# Substitutions in a minibinder against ribosomal protein uL13

The target is large ribosomal subunit protein uL13: MAFNNQIEKKWYLIDAKDLVLGRMSTEIAKIITGKNKSSYTPHEDHGDYVIVINANKIYLSGNKLEQKKYYNHSGYPGGLRERKASEMKAKYPEEMVYRAVWGMVPHNKLGRKQIKKLFIYRDDKHPHQAQNPEKLEINLKKNN

The starting design is a 64-residue minibinder: DEEALEAEFERLFERAKELLRERYPDLSEEEVEEKATYIALRINAVRRPPYEEYIRELVEEVGQ

In silico complex, binder last:
């Protein structure tokens, strides 16, 4: 046996169009950390890869669009910058998804390995076709 | 394939360190590594080319 049949990392595709950001991000975090697997252990990296497309079309609840704020420090004097979620969705949707998922992953050496398995694209194009990603059907659309 | 992804991450990390040292020469090596790690992780996930301009944007945002 060539041992090439060892644990292959799975690649999943999530189309973010009309998905609720928080719910989608929870599912992404489960996949990249491996918490969705029966073999999960908290000290080992068993996670799979996730490709997110159409991040520009993600759904946020109305309260979060108006109330959620994102903060950055600029390298220039006077540099703390605040952005509303509505601005983040319009200009930096990939960043918005990244921050949501990163907040659900431990900020340690293992978590850094896990977040490297996430790839976020604003439109429907991505360069990972050779990995044969499995499209996930996530029932996370708004239902309120 | 994992090897190629790790090599890309290392290139992003090293490039971020170069730009941080250039832009903020007073940062300690520990601060440079912490900020460069944050930048590289973000760019590795947020696929927004052209990456050189994005790295520079993030260097501006994370510095003092």
């Amino acid at each position: 046996m060539a041992f090439n049949n060892q644990i292959e990392k799975k690649w999943y595709l999530i189309d973010a169009k009309d998905l609720v950001l928080g719910r989608m991000s929870t599912e992404i975090a489960k996949i990249i950390t491996g918490k969705n697997k029966s073999s999960y252990t908290p000290h080992e990296d068993h996670g799979d890869y996730v490709i997110v497309i159409n991040a520009n079309k993600i759904y946020l609840s109305g309260n979060k669009l108006e109330q959620k704020k994102y903060y950055n420090h600029s390298g220039y004097p006077g540099g703390l910058r605040e952005r509303k979620a509505s601005e983040m969705k319009a200009k930096y949707p990939e960043e918005m998804v990244y921050r949501a998922v990163w907040g659900m992953v431990p900020h340690n050496k293992l978590g850094r390995k896990q977040i490297k398995k996430l790839f976020i694209y604003r439109d429907d194009k991505h360069p990972h076709q050779a990995q044969n990603p499995e499209k996930l059907e996530i029932n996370l659309k708004k239902n309120n | 394939d994992e090897e190629a992804l790790e090599a890309e991450f290392e290139r992003l990390f090293e490039r971020a360190k170069e730009l941080l040292r250039e832009r903020y020469p007073d940062l300690s090596e520990e601060e440079v590594e912490e900020k460069a790690t944050y930048i590289a992780l973000r760019i590795n996930a947020v696929r927004r080319p052209p990456y050189e301009e994005y790295i520079r944007e993030l260097v501006e945002e994370v510095g003092q």

## The site

The target presents aromatic residues on its strands (Trp11, Tyr49, Phe119, Tyr121) and a helical surface that mixes charged and hydrophobic groups (Glu95, Tyr98, Trp102, Arg112, Ile115, Lys116). The binder's first two helices and the following loop cover these regions, while its third helix approaches target Asn72 to Tyr76.

All structures and outcomes here are computed, and none has experimental confirmation. Each round is compared with the reference, the best design so far.

## Round 1: Y24T and Q64M

Binder loop residue Tyr24 has no lasting target contact, and terminal Gln64 only grazes target Ser74, Gly75 and Tyr76. Applied to the reference, the pair is predicted to be binding-neutral and is not kept. Thr24 stays off the interface and Met64 brushes target Tyr76, so little seems to be gained or lost.

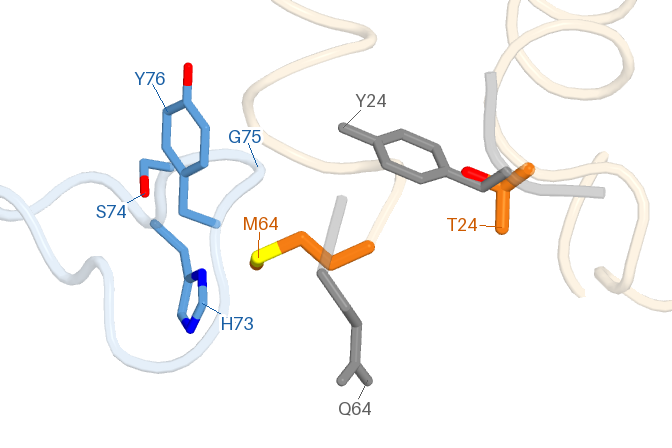
Q64M and Y24T with target His73 to Tyr76, showing old side chains in gray, new ones in orange and target residues in blue. Each close-up shows one of several predicted models, with close polar atoms joined by dashes; the text goes by what most predictions agree on, which may be fewer bonds.

## Round 2: L5F

Leu5, in binder helix 1, rests against target Trp11 and Phe119. With L5F, predicted binding comes out far weaker, and the reference stands. No reliable pose emerges, so crowding by the larger ring is only a possibility.

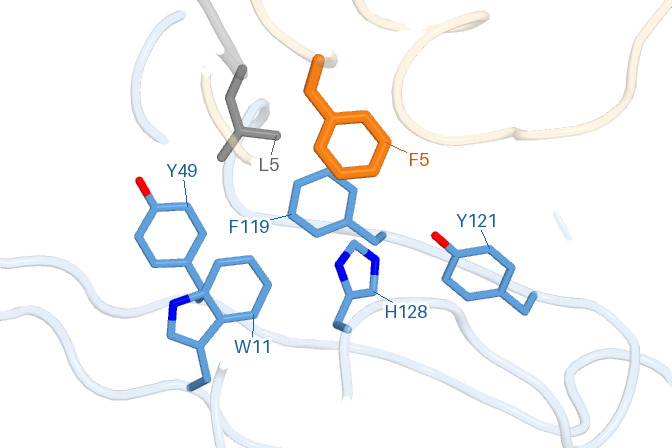
L5F with target Trp11, Tyr49 and Phe119.

## Round 3: D1P and L41K

Binder Asp1 hydrogen-bonds to target Gln131, and Leu41 in helix 2 lies against target Arg112, Ile115 and Lys116. Predicted affinity following these substitutions decreases sharply, and both are dropped. The complex has no trustworthy pose. A lysine beside two positive target residues may be repelled, although the proline could also contribute.

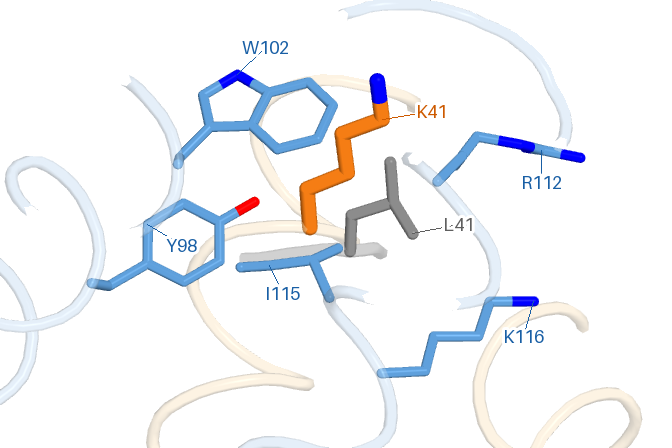
L41K with target Arg112, Ile115 and Lys116.

## Round 4: D1S and Q64W

Both binder termini change: Asp1, bonded to target Gln131, and Gln64, at the edge of the target's Ser74 loop. The pair is predicted to bind more tightly and becomes the reference. Ser1 only skims target Gln131, and Trp64 finds no steady partner in this structure, so these contacts do not explain the gain.

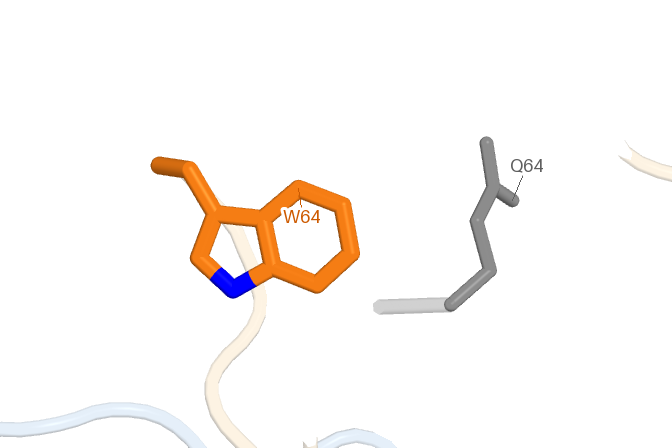
Q64W, with the old binder laid onto the new pose and no target residue near enough to draw.

## Round 5: L41G and L58I

Binder Leu41 contacts target Arg112, Ile115 and Lys116, while Leu58 in helix 3 has no regular target partner. Applied to the reference, the pair leaves computed binding about unchanged and is set aside. Gly41 hardly reaches the target, and binder Val46 and Arg47 lose contacts. Binder Phe9 and Phe13 now meet target Arg112, which may compensate.

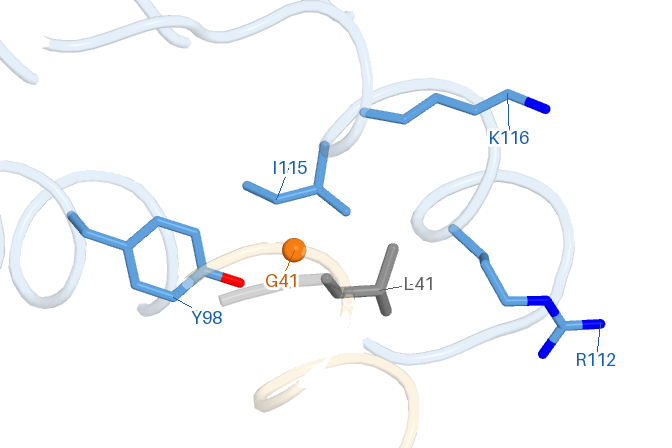
L41G with target Tyr98, Arg112, Ile115 and Lys116.

## Round 6: A45G and E60D

Ala45, ending binder helix 2, sits against target Tyr98 and shares a backbone hydrogen bond with target Ile120. Glu60 in helix 3 has a similar bond to target Gly75. With both substitutions, modelled binding comes out much weaker, and neither is kept. The pose changes and both bonds disappear. Glycine removes a packing methyl and loosens the backbone, a plausible cause that cannot be separated from E60D.

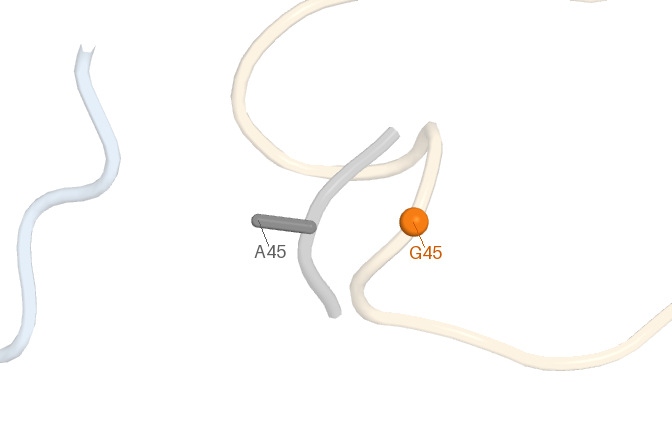
A45G, with the old binder laid onto the new pose and no target residue within drawing range.

## Round 7: L5V and V62I

Binder Leu5 touches target Trp11 and Phe119. Val62 in helix 3 touches target His73 and Ser74, with a backbone bond to the former. Predicted affinity decreases, so the reference stays. Val5 contacts target Tyr49 instead, and Ile62 keeps only glancing contacts. Valine may be too short for leucine's place, but either substitution could be responsible.

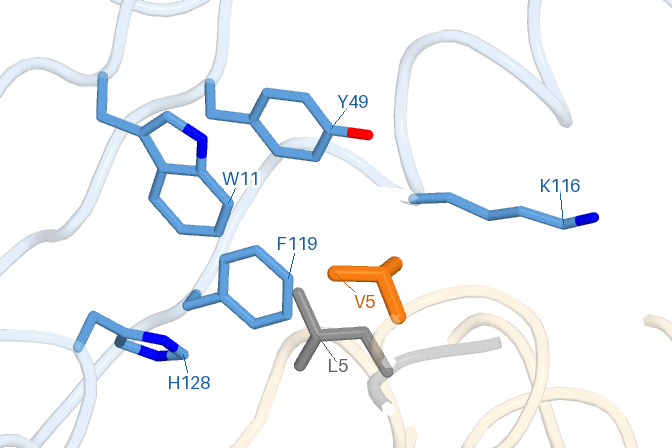
L5V with target Trp11, Tyr49 and Phe119.

## Round 8: Y38F and V62L

Tyr38, in binder helix 2, leans on target Trp102, and binder Val62 meets target His73 and Ser74. This variant is expected to bind far more loosely and is discarded. In a different pose, Phe38 lies against target Glu95 and Tyr98, and Leu62 loses steady contact. The tyrosine hydroxyl, the valine's shape or both may help set the binder's position.

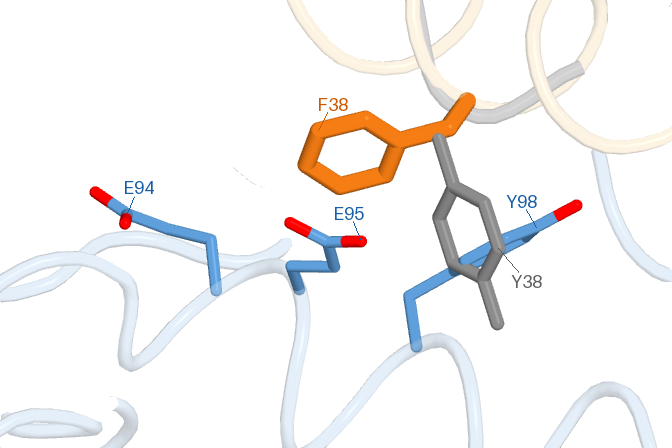
Y38F with target Glu94, Glu95 and Tyr98, the old binder laid onto the new pose.

## Round 9: L12F

Leu12, in binder helix 1, makes no persistent target contact. Applied to the reference, L12F is predicted to favor binding and is carried forward with D1S and Q64W. Phe12 also lacks a target partner. Improved packing within the binder is conceivable, but the contacts offer no explanation.

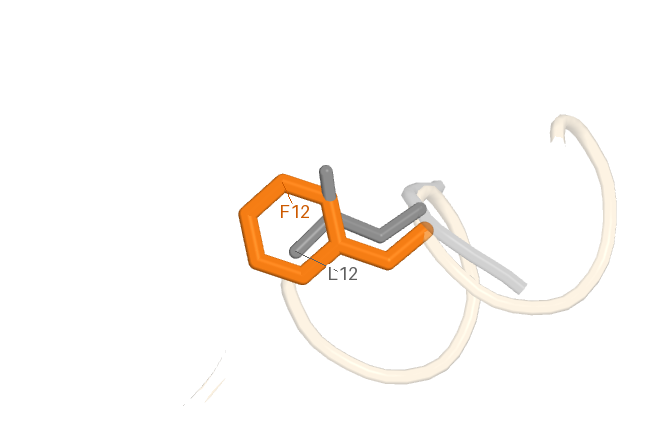
L12F, with no target residue close enough to show.

## Round 10: N44Q and P49G

Asn44, in binder helix 2, hydrogen-bonds to the backbone of target Lys116, while binder loop residue Pro49 has no steady contact. With this pair, computed binding comes out far weaker, and the reference holds. No dependable pose is found. A longer amide might fit poorly, or glycine might make the loop too flexible.

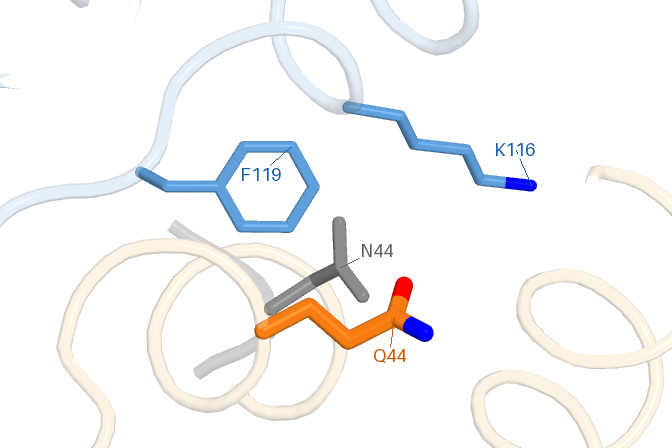
N44Q with target Lys116 and Phe119.

## Round 11: L5F and V62I

Binder Leu5 still meets target Trp11 and Phe119, and binder Val62 lies along target His73 to Gly75. Modelled affinity decreases, and the pair is not retained. Phe5 keeps both aromatic partners and adds target His128, while Ile62 keeps the backbone bond to target His73 but loses its packing. Every variant replacing Leu5 ranks lower, suggesting that leucine's shape fits, though only round 2 isolates the position.

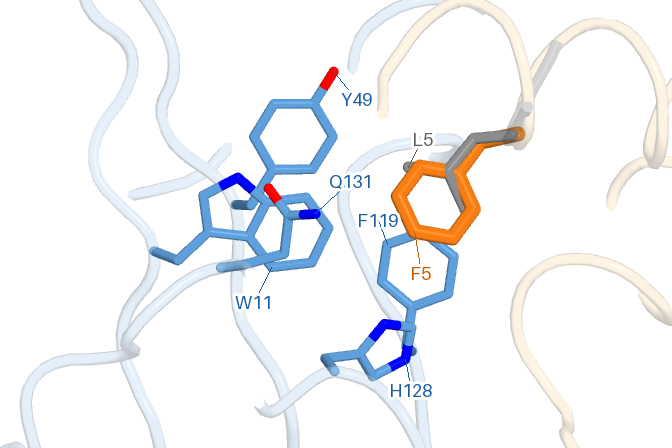
L5F with target Trp11, Phe119 and His128.

## Round 12: E30A

Glu30, in binder helix 2, has no stable target contact. E30A is predicted to be about indistinguishable from the reference, which stays. Ala30 is equally uninvolved, probably explaining the tolerance.

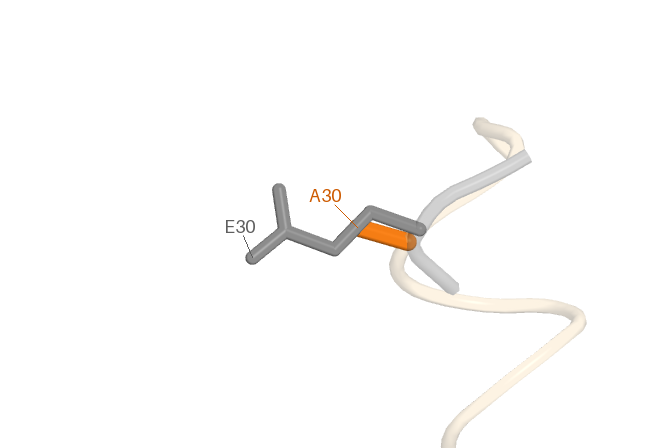
E30A, with no target residue near enough to appear.

## Round 13: F9Q and N44F

Phe9 in binder helix 1 presses against target Lys116, whose backbone bonds to binder Asn44. Applied to the reference, the pair strongly disfavors predicted binding and is dropped. The pose shifts, with Gln9 still on target Lys116 and Phe44 against target Phe119. Binder Glu6 loses its salt bridge to target Lys116, and binder Tyr38 leaves target Trp102 and Arg112. Added bulk at 44 or the missing ring at 9 could drive the shift.

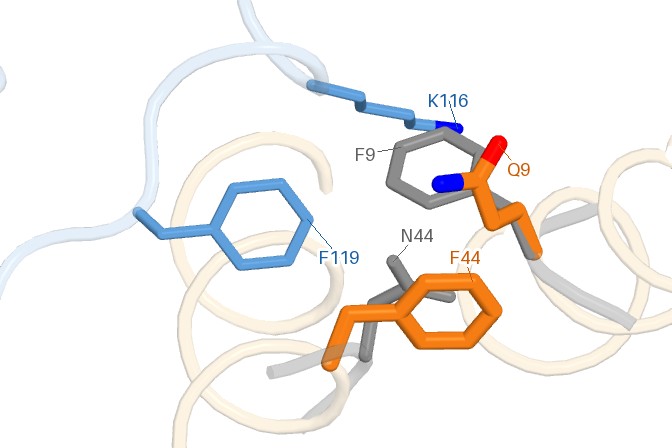
N44F and F9Q with target Lys116 and Phe119, the old binder laid onto the new pose.

## Round 14: E2T and L41G

Glu2, in binder helix 1, hydrogen-bonds to target Tyr49, and binder Leu41 covers target Arg112, Ile115 and Lys116. With these substitutions, predicted binding comes out about equal, and the reference is unchanged. Thr2 rests on target Tyr49 and bonds to target Gln131, while Gly41 makes little contact. As in round 5, new contacts from helix 1 may offset losses around binder Val46 and Arg47.

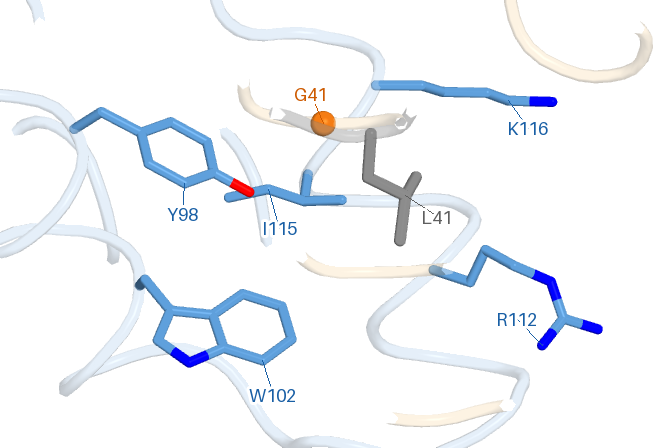
L41G with target Trp102, Arg112, Ile115 and Lys116.

## Round 15: R42Y

Arg42, in binder helix 2, forms a salt bridge with target Glu95 and touches target Tyr98, but sits near the like charge of target Arg99. Computed affinity following R42Y decreases, so it is not adopted. Tyr42 contacts the same two partners and hydrogen-bonds to Glu95, while binder Tyr54 loses its own bond to that glutamate. The rigid ring may be a poor trade for this polar network.

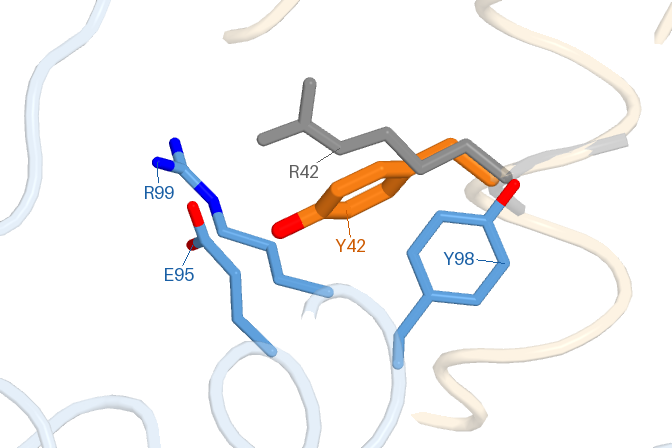
R42Y with target Glu95, Tyr98 and Arg99.

## Round 16: R42Q and I43V

Binder Arg42, beside target Glu95, Tyr98 and Arg99, changes along with its neighbor Ile43, which has no steady contact. The pair is predicted to bind more tightly and becomes the reference. Gln42 retains target Tyr98, Val43 stays off the interface, and binder Glu61 gains a salt bridge to target Arg81. Binder Asn44 and Tyr54 lose their hydrogen bonds to the target.

Tyrosine also removed the positive charge, so relief of repulsion cannot be the whole explanation. The smaller, flexible glutamine may fit better, or I43V may contribute.

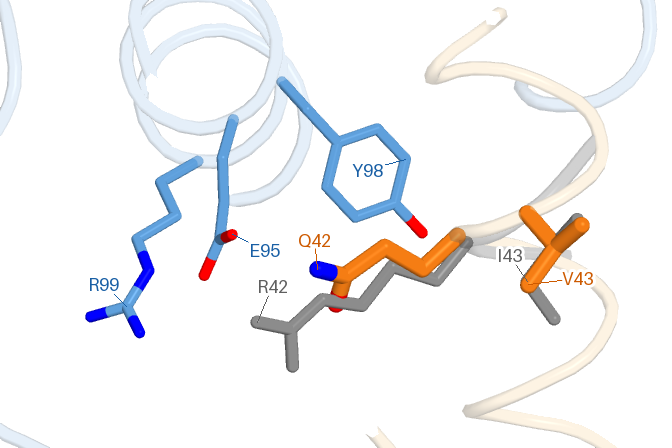
R42Q and I43V with target Glu95, Tyr98 and Arg99.

## Round 17: F9S and R48N

Binder Phe9 contacts target Lys116, and binder loop residue Arg48 lies on target Tyr92. Applied to the reference, the pair heavily disfavors modelled binding and is discarded. In a different pose, Ser9 still touches target Lys116, but Asn48 has no lasting partner. Losing either large side chain could unseat the binder.

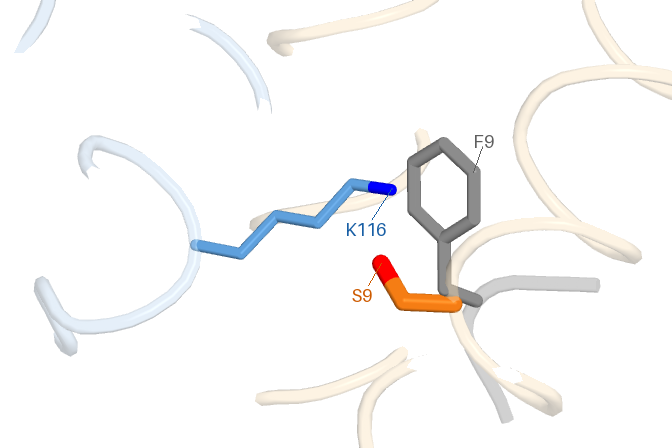
F9S with target Lys116.

## The resulting design

The best design, from round 16, carries D1S, L12F, R42Q, I43V and Q64W. It is predicted to bind far better than the start, with a confidently modelled interface.

Its sequence is: SEEALEAEFERFFERAKELLRERYPDLSEEEVEEKATYIALQVNAVRRPPYEEYIRELVEEVGW

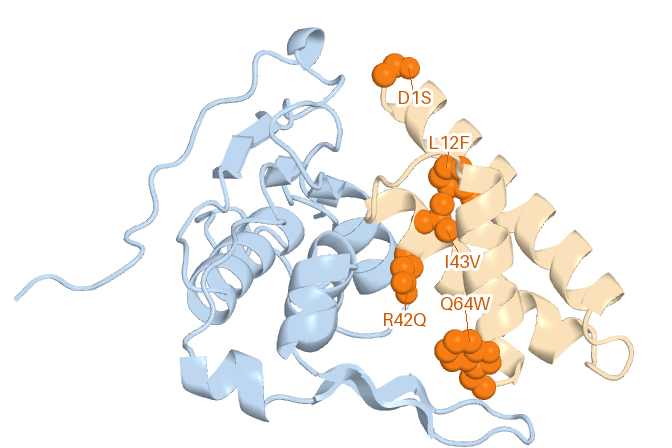
The whole final complex, with the target pale blue, the binder pale orange and side chains that differ from the start as orange spheres.

## What this target wants from a binder

In binder helix 1, the predictions favor leucine at 5 against target Trp11, Tyr49 and Phe119, with phenylalanine at 9 and glutamate at 6 engaging target Lys116. In helix 2, they favor tyrosine at 38 on target Trp102 and alanine at 45 on target Tyr98. Glutamine at 42, tested only with valine at 43, also meets Tyr98.

The backbones of binder Ala45 and Arg47 bond to target Ile120, and binder Arg48 covers target Tyr92. Farther along, binder Glu61 pairs with target Arg81, and the Trp64 backbone bonds to target Ser74 in the final model. Phenylalanine at binder position 12 is favored without direct contact.

Binder Leu41 is well packed, yet glycine is tolerated there in both pairings tried. The predictions argue most directly against phenylalanine at 5 and tyrosine at 42. On the less certain evidence of paired substitutions, they also discourage lysine at 41, glycine at 45, larger residues at 44, polar residues at 9, and replacing binder Tyr38 or Val62.